## Starting point

The target is the plug gp18 domain-containing protein of the cyanophage baseplate Pam3, possibly only one domain of it. The starting binder is a nanobody, numbered here sequentially along its chain. All structures in these notes are computed models, and whether a substitution strengthens, weakens or preserves binding is likewise judged by computation, not by experiment.

Target sequence: MYKIKLKSMPYQEFHFTIRDCKLRVTLRYNSIGTQWFMDVYDVKKQKVIVQGAALVVGTPILWRSPTEYYFYLTDEEQLGLDPIFMDDLDSRCVLHVGLKSEVLDEAI

Starting binder sequence: QVQLVESGGGLVQPRGSLRLSCAASGFTQNFLLMSWYRQAPGKEREMVSTILNFSDFTNYSDSVKGRFTISRDNAKNTVYLHMNSLKPEDTAVYYCNARLSSGRPWGQGTQVTVSS

The two are predicted to dock like this:
């Protein structure tokens, strides 16, 4: 898995490439619900992969989707707390991206 | 830091049964997969069984298929290895290993001895 450096900003957008997929990822903070959401767009396929995926700790995002990749959010203070403040993505919570095949290959 | 603690090893007669547990101590993220390995005297460590946390996938080595069952209890963050029809050749130290986002921790091992 690869770490993605995030900022303490209520809206942030970044691009990266994994397994020949060029992805645009948008993170959005909802101050009313105190939640972070993620949108994923595949630039090469010109296709929305997901809109409004809640950022939660400890459960892979897009794992059950037909994508080759998944996202995984960790709590580096080991409290198991989802990001509820704007600054939770600046150090305590770390977003990772990985390939499902790498996990499955370890299982066989 | 996450620690894995194996338990449930011991001395058992052939054709007996034993259940091993691998518990994550302290707060942990959910594992992506967990594996049981074993090492018999004079042999290299070998994979016994693997379970994925977020799917129905399980895998077993040929030497244990049909006799051993791996399962998990996510509420306790624990993985089990239920061993049936034990043979003397199953005698080994059993280790659990986990794939986490931040590493691959190993347990300290639990001894299983199958003797008549």
């Amino acid at each position: 898995m690869y770490k993605i450096k995030l900022k303490s900003m209520p809206y942030q957008e970044f691009h990266f490439t994994i397994r020949d997929c060029k992805l645009r990822v948008t993170l959005r903070y909802n101050s009313i619900g105190t939640q972070w959401f993620m949108d994923v767009y595949d630039v090469k396929k010109q296709k929305v992969i997901v809109q409004g995926a809640a950022l939660v700790v400890g459960t892979p995002i897009l794992w059950r989707s037909p994508t080759e990749y998944y996202f995984y959010l960790t709590d580096e203070e080991q409290l198991g707390l989802d990001p509820i403040f704007m600054d939770d993505l600046d150090s305590r919570c770390v977003l990772h991206v990985g390939l499902k095949s790498e996990v499955l290959d370890e299982a066989i | 830091q996450v620690q894995l603690v194996e338990s449930g090893g011991g001395l058992v007669q052939p054709r007996g049964s034993l259940r091993l547990s691998c518990a994550a101590s302290g707060f942990t993220q959910n594992f992506l997969l967990m594996s049981w390995y074993r090492q018999a005297p004079g042999k290299e460590r070998e994979m016994v069984s693997t379970i994925l946390n977020f799917s129905d996938f399980t895998n077993y080595s040929d030497s244990v298929k049909g006799r051993f069952t791996i399962s998990r209890d996510n509420a306790k963050n624990t993985v089990y290895l239920h061993m049936n029809s034990l043979k003397p050749e199953d005698t080994a130290v059993y280790y659990c290993n986990a794939r986490l986002s931040s590493g691959r921790p190993w347990g300290q091992g639990t001894q299983v001895t199958v003797s008549s």

In the model, the binder's three CDRs share one patch of the target. In CDR1, L32 lies against target residues M1, Y70, Y72 and V103, while L33 meets V103, E106 and A107. In CDR2, F54 covers T59, P60 and W63, F57 touches A107 and I108, and N59 hydrogen-bonds to the backbone of A107. In CDR3, R99 and R104 both form salt bridges with E106. The patch is therefore largely greasy, with one prominent acid, E106. This design is the first running best.

## Variant 1: F27I/T50V

The binder with F27I/T50V should bind the target less avidly than the running best, according to the prediction. In the running best, F27 (CDR1) only grazes the target's Q78, and T50 (CDR2) rests on A107. The model finds no reliable placement for the variant, so the new contacts of I27 and V50 cannot be read. Both substitutions are modest in size, and the contacts do not explain the loss or say which one matters more. The starting design remains the running best.

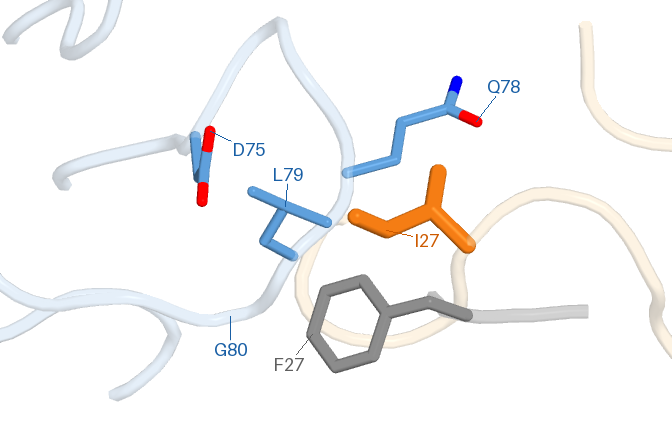
F27I near target residues D75, Q78, L79 and G80, with the old side chain in gray, the new one in orange and the target in blue. The close-ups each come from a single predicted structure, whose polar contacts are dashed; the text counts only contacts that most of the models share.

## Variant 2: L33D/T50I/F57L

The complex formed by the target and the binder bearing L33D/T50I/F57L is likely much looser than with the running best. L33 sits in CDR1 against V103, E106 and A107; T50 and F57, both in CDR2, also touch A107, and F57 reaches I108. No dependable pose emerges for the variant. One plausible cause is D33, which would bring a negative charge close to the target's own acid, E106, in place of a greasy side chain. The three substitutions arrive together, so their shares stay unresolved. The running best is unchanged.

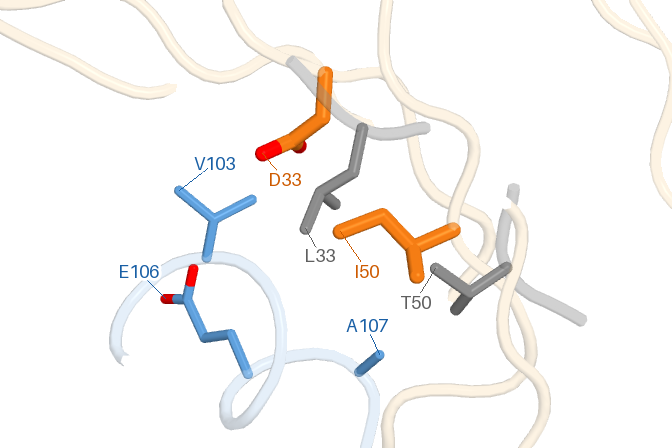
L33D and T50I beside target residues V103, E106 and A107.

## Variant 3: F27S

Incorporating F27S is predicted to leave affinity about the same. F27 has only a faint side-chain contact with Q78. In the variant, the backbone of S27 hydrogen-bonds with the backbone of Q78, and the N30 side chain gains a hydrogen bond to the backbone of D75. Against that, N30 loses its backbone hydrogen bond to Y72, and both L32 and L33 lose contact with V103. The gains and losses may roughly cancel. S27 is not carried forward, and the starting design stays the running best.

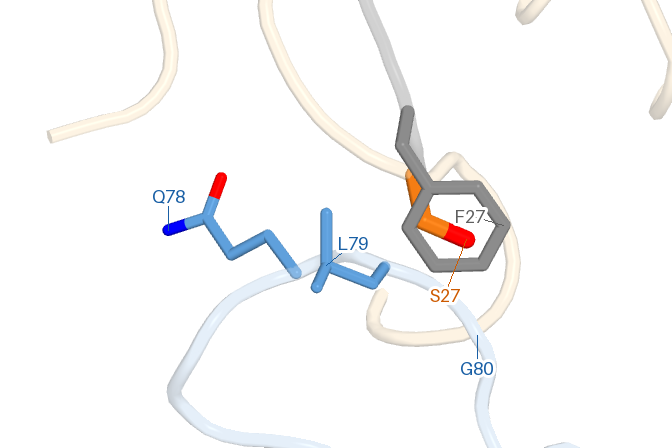
F27S near target residues Q78, L79 and G80.

## Variant 4: F27R/F57I

The binder with F27R/F57I should bind the target far less avidly than the running best, by the model's estimate. F27 lies at the edge of the contact area, near Q78, whereas F57 touches A107 and I108 from CDR2. The variant has no trustworthy pose, so nothing can be said about where R27 or I57 ends up. Isoleucine is smaller than phenylalanine and may cover A107 and I108 less well, but the new charge at position 27 could be equally costly. The pair does not separate these effects. The running best stands.

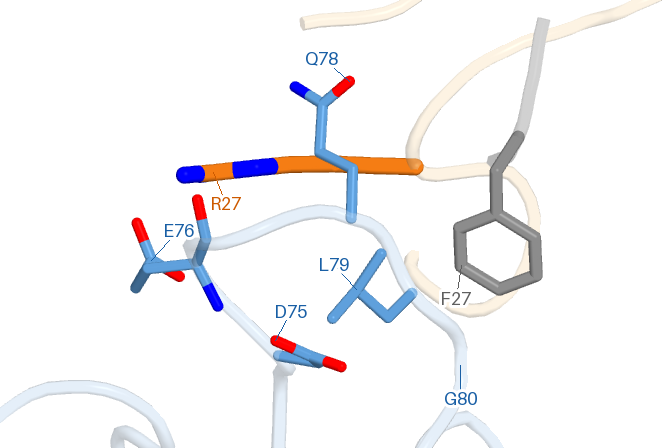
F27R, laid onto the earlier design's pose, near target residues D75, E76, Q78, L79 and G80.

## Variant 5: L32I/F54L/R99M

The complex formed by the target and the binder bearing L32I/F54L/R99M is likely looser than with the running best. L32 fills a greasy site made by M1, Y70, Y72 and V103. F54 lies on T59, P60 and W63, and R99 pairs with E106. The model cannot place the variant with confidence. The loss of an aromatic ring facing W63 may contribute, since leucine offers a smaller surface. The substitutions at 32 and 99 change at the same moment, so neither can be judged from this result. The starting design is kept.

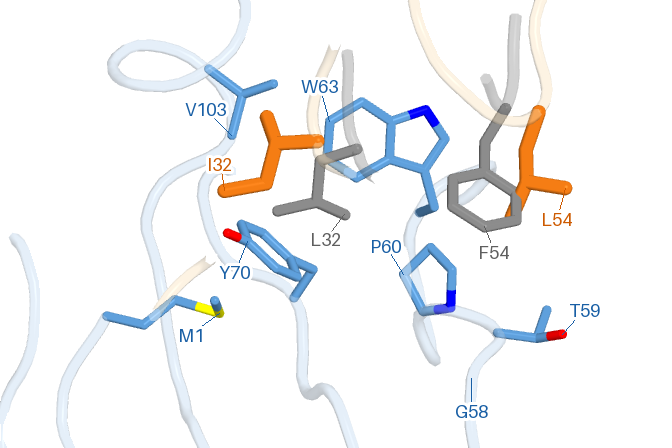
L32I and F54L, laid onto the earlier design's pose, with target residues M1, G58, T59, P60, W63, Y70 and V103.

## Variant 6: F54L/N59Q

Incorporating F54L/N59Q is predicted to reduce affinity greatly. F54 again gives up its ring opposite P60 and W63. N59, further along in CDR2, uses its side chain to hydrogen-bond to the backbone of A107. Glutamine carries the same amide on a longer chain, and that extra length may spoil the bond. The model yields no firm pose in which to check this, and the two effects remain entangled. The running best does not change.

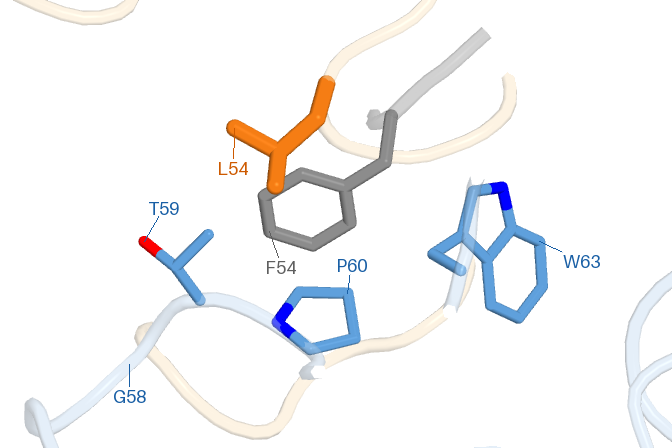
F54L, laid onto the earlier design's pose, near target residues G58, T59, P60 and W63.

## Variant 7: F27N/L32V

The binder with F27N/L32V should bind the target far less avidly than the running best, as predicted. Position 27 sits near Q78 at the rim, while L32 is surrounded by M1, Y70, Y72 and V103. No convincing pose is found for the variant. Valine is shorter than leucine, so it may fill this greasy site less completely. N27 changes too, and the loss cannot be pinned on either substitution. The starting design is still the running best.

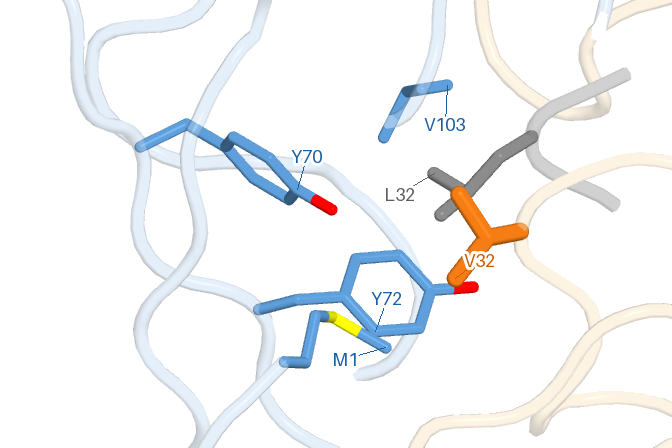
L32V among target residues M1, Y70, Y72 and V103.

## Variant 8: L32I/R99W/S101G

The complex formed by the target and the binder bearing L32I/R99W/S101G is likely tighter than with the running best. I32 keeps its contacts with M1, Y72 and V103 but gives up Y70. R99 loses its salt bridge with E106; in return, W99 spreads over M1, V103 and E106. G101 retains only light contact where S101 had touched M1, Y72 and H96. V2 gains a backbone hydrogen bond to Q78, and L33 loses V103. The broad aromatic surface of W99 may repay the lost charge pair, though the three substitutions are not separated. This variant becomes the running best.

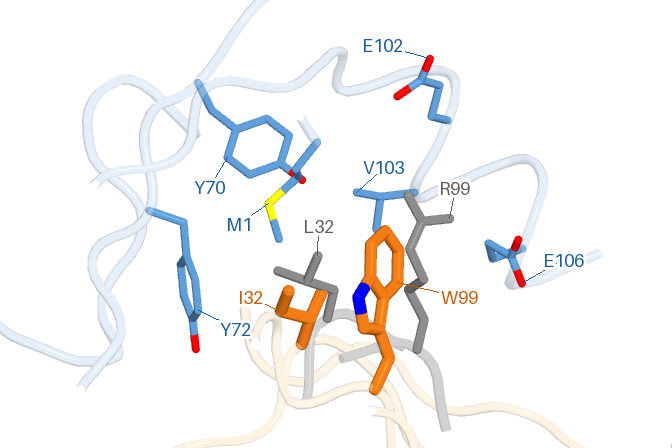
L32I and R99W with target residues M1, Y70, Y72, E102, V103 and E106.

## Variant 9: Q29G/N53L

Incorporating Q29G/N53L is predicted to boost affinity. Q29 (CDR1) touches V57 and T74, and its side chain hydrogen-bonds to the backbone of D75. G29 gives all that up and makes a backbone hydrogen bond to Y72. Position 53 has no steady contact before or after. The whole pose shifts: F27 now lies on V57, Q78 and G80, while V2 loses its bond to Q78 and N30 loses its bonds to G58 and Y72. The added greasy contact from F27 may be what pays, but credit cannot be divided between the substitutions. Both are carried forward in the new running best.

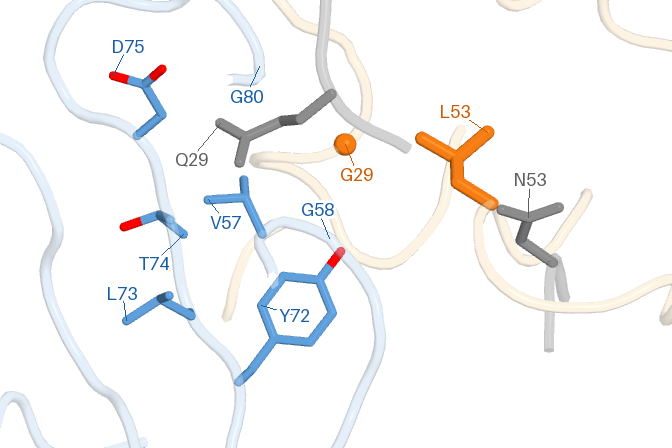
Q29G and N53L with target residues V57, G58, Y72, L73, T74, D75 and G80.

## Variant 10: G29P/F54Y

The binder with G29P/F54Y should bind the target far less avidly than the running best, the model suggests. G29 has its backbone hydrogen bond to Y72, and F54 covers P60 and W63. The variant gives no usable pose. Proline stiffens the chain where glycine is flexible, which may disturb this part of CDR1. F54Y adds a polar hydroxyl to a largely greasy contact and could also contribute. The running best keeps G29 and F54.

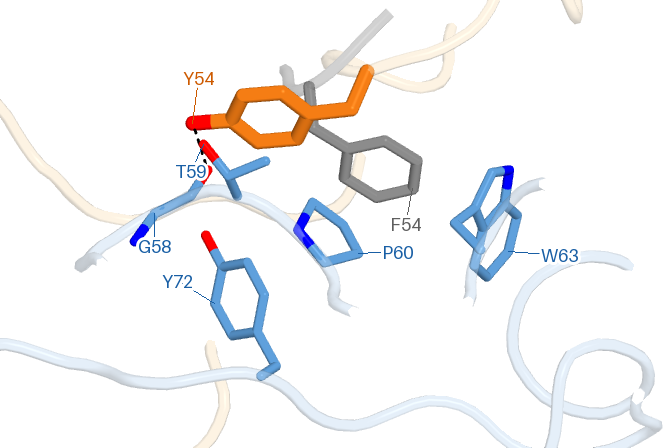
F54Y near target residues G58, T59, P60, W63 and Y72.

## Variant 11: F31Y

The complex formed by the target and the binder bearing F31Y is likely tighter than with the running best. F31 (CDR1) meets the target through a backbone hydrogen bond to Y72, and Y31 makes the same bond. The substitution adds only a hydroxyl to the ring, and the listed contacts do not show why it helps. Since it is made alone, the predicted gain does belong to it. Y31 joins the running best.

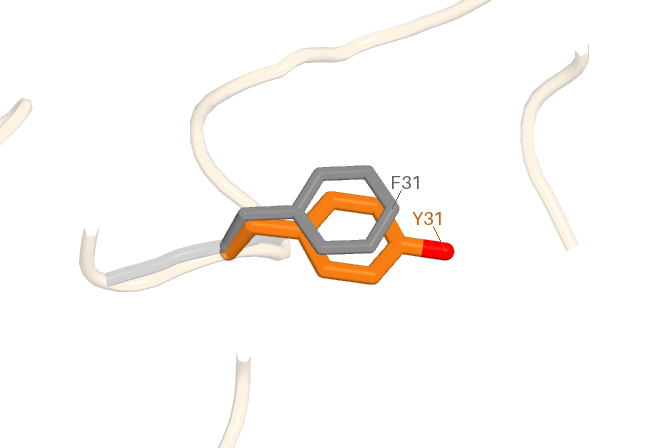
F31Y in CDR1, with no target residue close enough to be drawn.

## Variant 12: G29S/L100K

Incorporating G29S/L100K is predicted to reduce affinity greatly. S29 preserves the backbone hydrogen bond to Y72. L100 (CDR3) rests on M1, Y72 and T74, but K100 has only a slight contact with M1. F27 also loses V57, while R104 gains packing against E106 that does not rescue the design. A charged lysine is probably a poor replacement for leucine in this greasy spot, though S29 is not cleared by the result. The running best remains as it was.

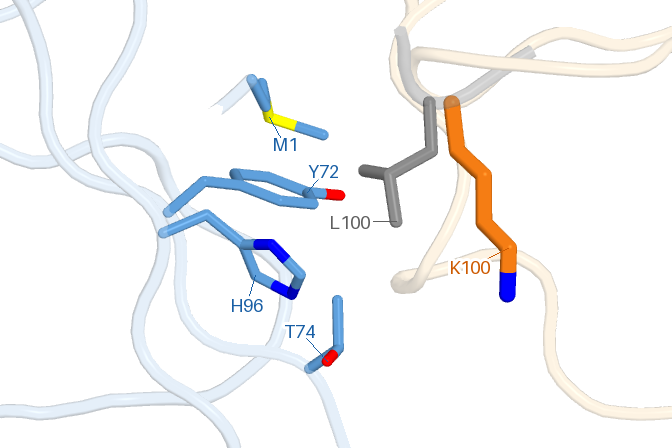
L100K near target residues M1, Y72, T74 and H96.

## Variant 13: L33H/W99L/L100A

The binder with L33H/W99L/L100A should bind the target far less avidly than the running best, by prediction. H33 gains a hydrogen bond to E106 but drops A107. L99 merely brushes M1 and V103, where W99 had covered V103 and E106. A100 has no steady contact, so L100's hold on M1, Y72 and T74 disappears. N59 gains packing on A107. Overall, smaller side chains at 99 and 100 probably leave too much greasy surface uncovered. The running best is retained.

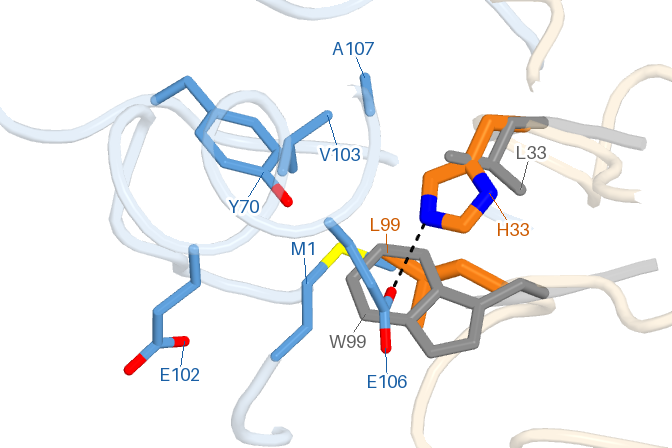
L33H and W99L with target residues M1, Y70, E102, V103, E106 and A107.

## Variant 14: S102D/G103D

The complex formed by the target and the binder bearing S102D/G103D is likely tighter than with the running best. Neither position, both in CDR3, touches the target steadily before or after the change. The only listed difference is a loss: L100 no longer reaches T74. The contacts therefore do not explain the gain, and the two acids are not tested apart. Both enter the running best.

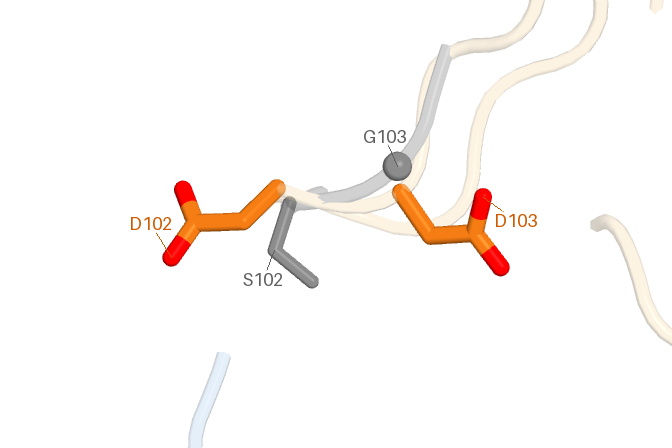
S102D and G103D in CDR3, with no target residue close enough to be drawn.

## Variant 15: F54Y/F57Y

Incorporating F54Y/F57Y is predicted to reduce affinity greatly. Y54 gains a side-chain hydrogen bond to the backbone of G58 and packs on G58 and P60, but it leaves W63. Y57 keeps only a faint touch on A107 and loses I108. The new hydrogen bond may not repay the lost greasy contact, although the pair does not show which tyrosine costs more. The running best keeps both phenylalanines.

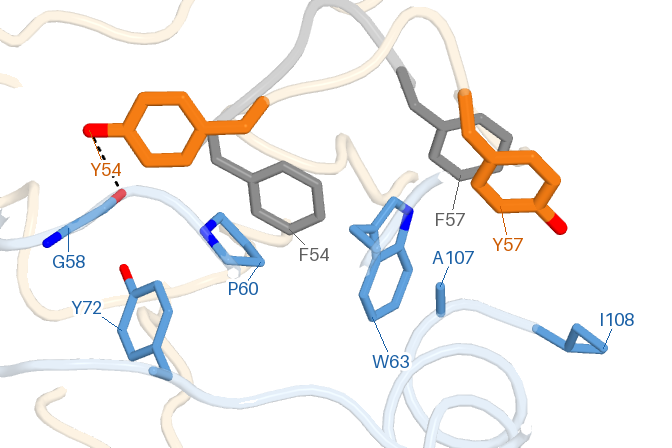
F54Y and F57Y with target residues G58, P60, W63, Y72, A107 and I108.

## Variant 16: L52M

The binder with L52M should bind the target about as avidly as the running best, in the model's judgment. L52 (CDR2) lightly touches V103 and A107; M52 packs on W63 instead. L33 regains V103, while I32 loses M1. Both side chains are greasy and similar in size, so an even trade is plausible. M52 is not carried forward.

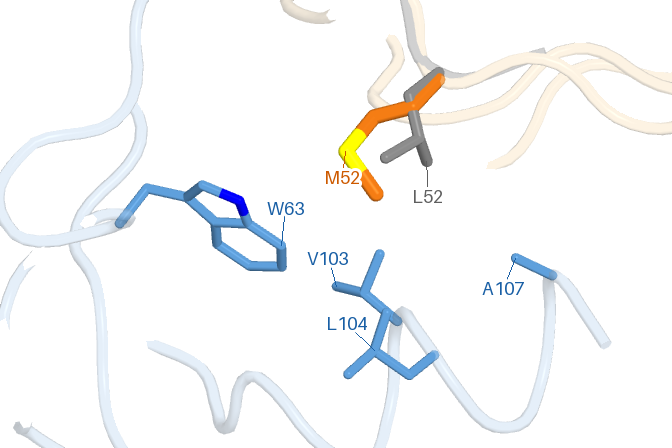
L52M near target residues W63, V103, L104 and A107.

## The final design

The overall best is variant 14, which carries Q29G/F31Y/L32I/N53L/R99W/S101G/S102D/G103D relative to the start. It is predicted to bind far better than the starting design, and its modelled interface is confident.

Final binder sequence: QVQLVESGGGLVQPRGSLRLSCAASGFTGNYILMSWYRQAPGKEREMVSTILLFSDFTNYSDSVKGRFTISRDNAKNTVYLHMNSLKPEDTAVYYCNAWLGDDRPWGQGTQVTVSS

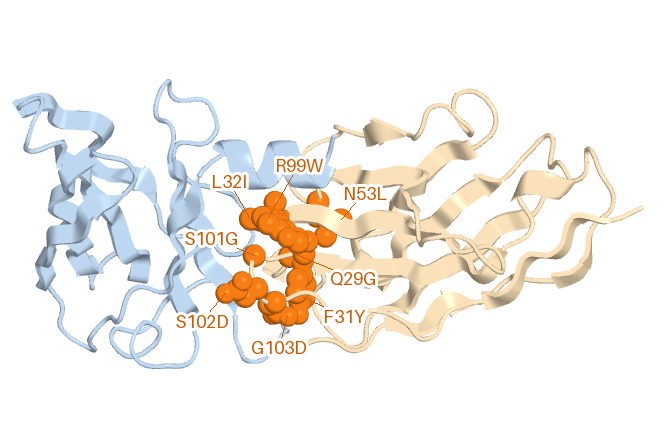
The whole final complex, with the target in pale blue, the binder in pale orange and the side chains that differ from the start as orange spheres.

## What this target wants from a binder

The predictions favor a greasy, well-filled centre. Position 32 needs a branched aliphatic side chain against M1, Y70, Y72 and V103: leucine and isoleucine both appear in good designs, while valine appears only in a poor combination. Position 99 favors tryptophan over V103 and E106, and position 100 favors leucine on M1 and Y72. Lysine or alanine at 100 occurs only in losing sets.

In CDR2, phenylalanine at 54 suits P60 and W63. Leucine and tyrosine there always accompany losses, but never alone. Phenylalanine at 57 is likewise the safer choice, and N59 is worth keeping for its bond to the A107 backbone.

Around E106, R104 supplies the matching charge, and Y37 in the framework adds a hydrogen bond. L33 packs alongside; an acid there is best avoided, and histidine does not rescue its set.

In CDR1, glycine at 29 and tyrosine at 31 both make backbone hydrogen bonds to Y72, and proline at 29 looks risky. F27 gains value once the pose shifts, though serine was tolerated in the starting design. The benefit of acids at 102 and 103 is predicted but unexplained, so it is a weaker guide for other binders.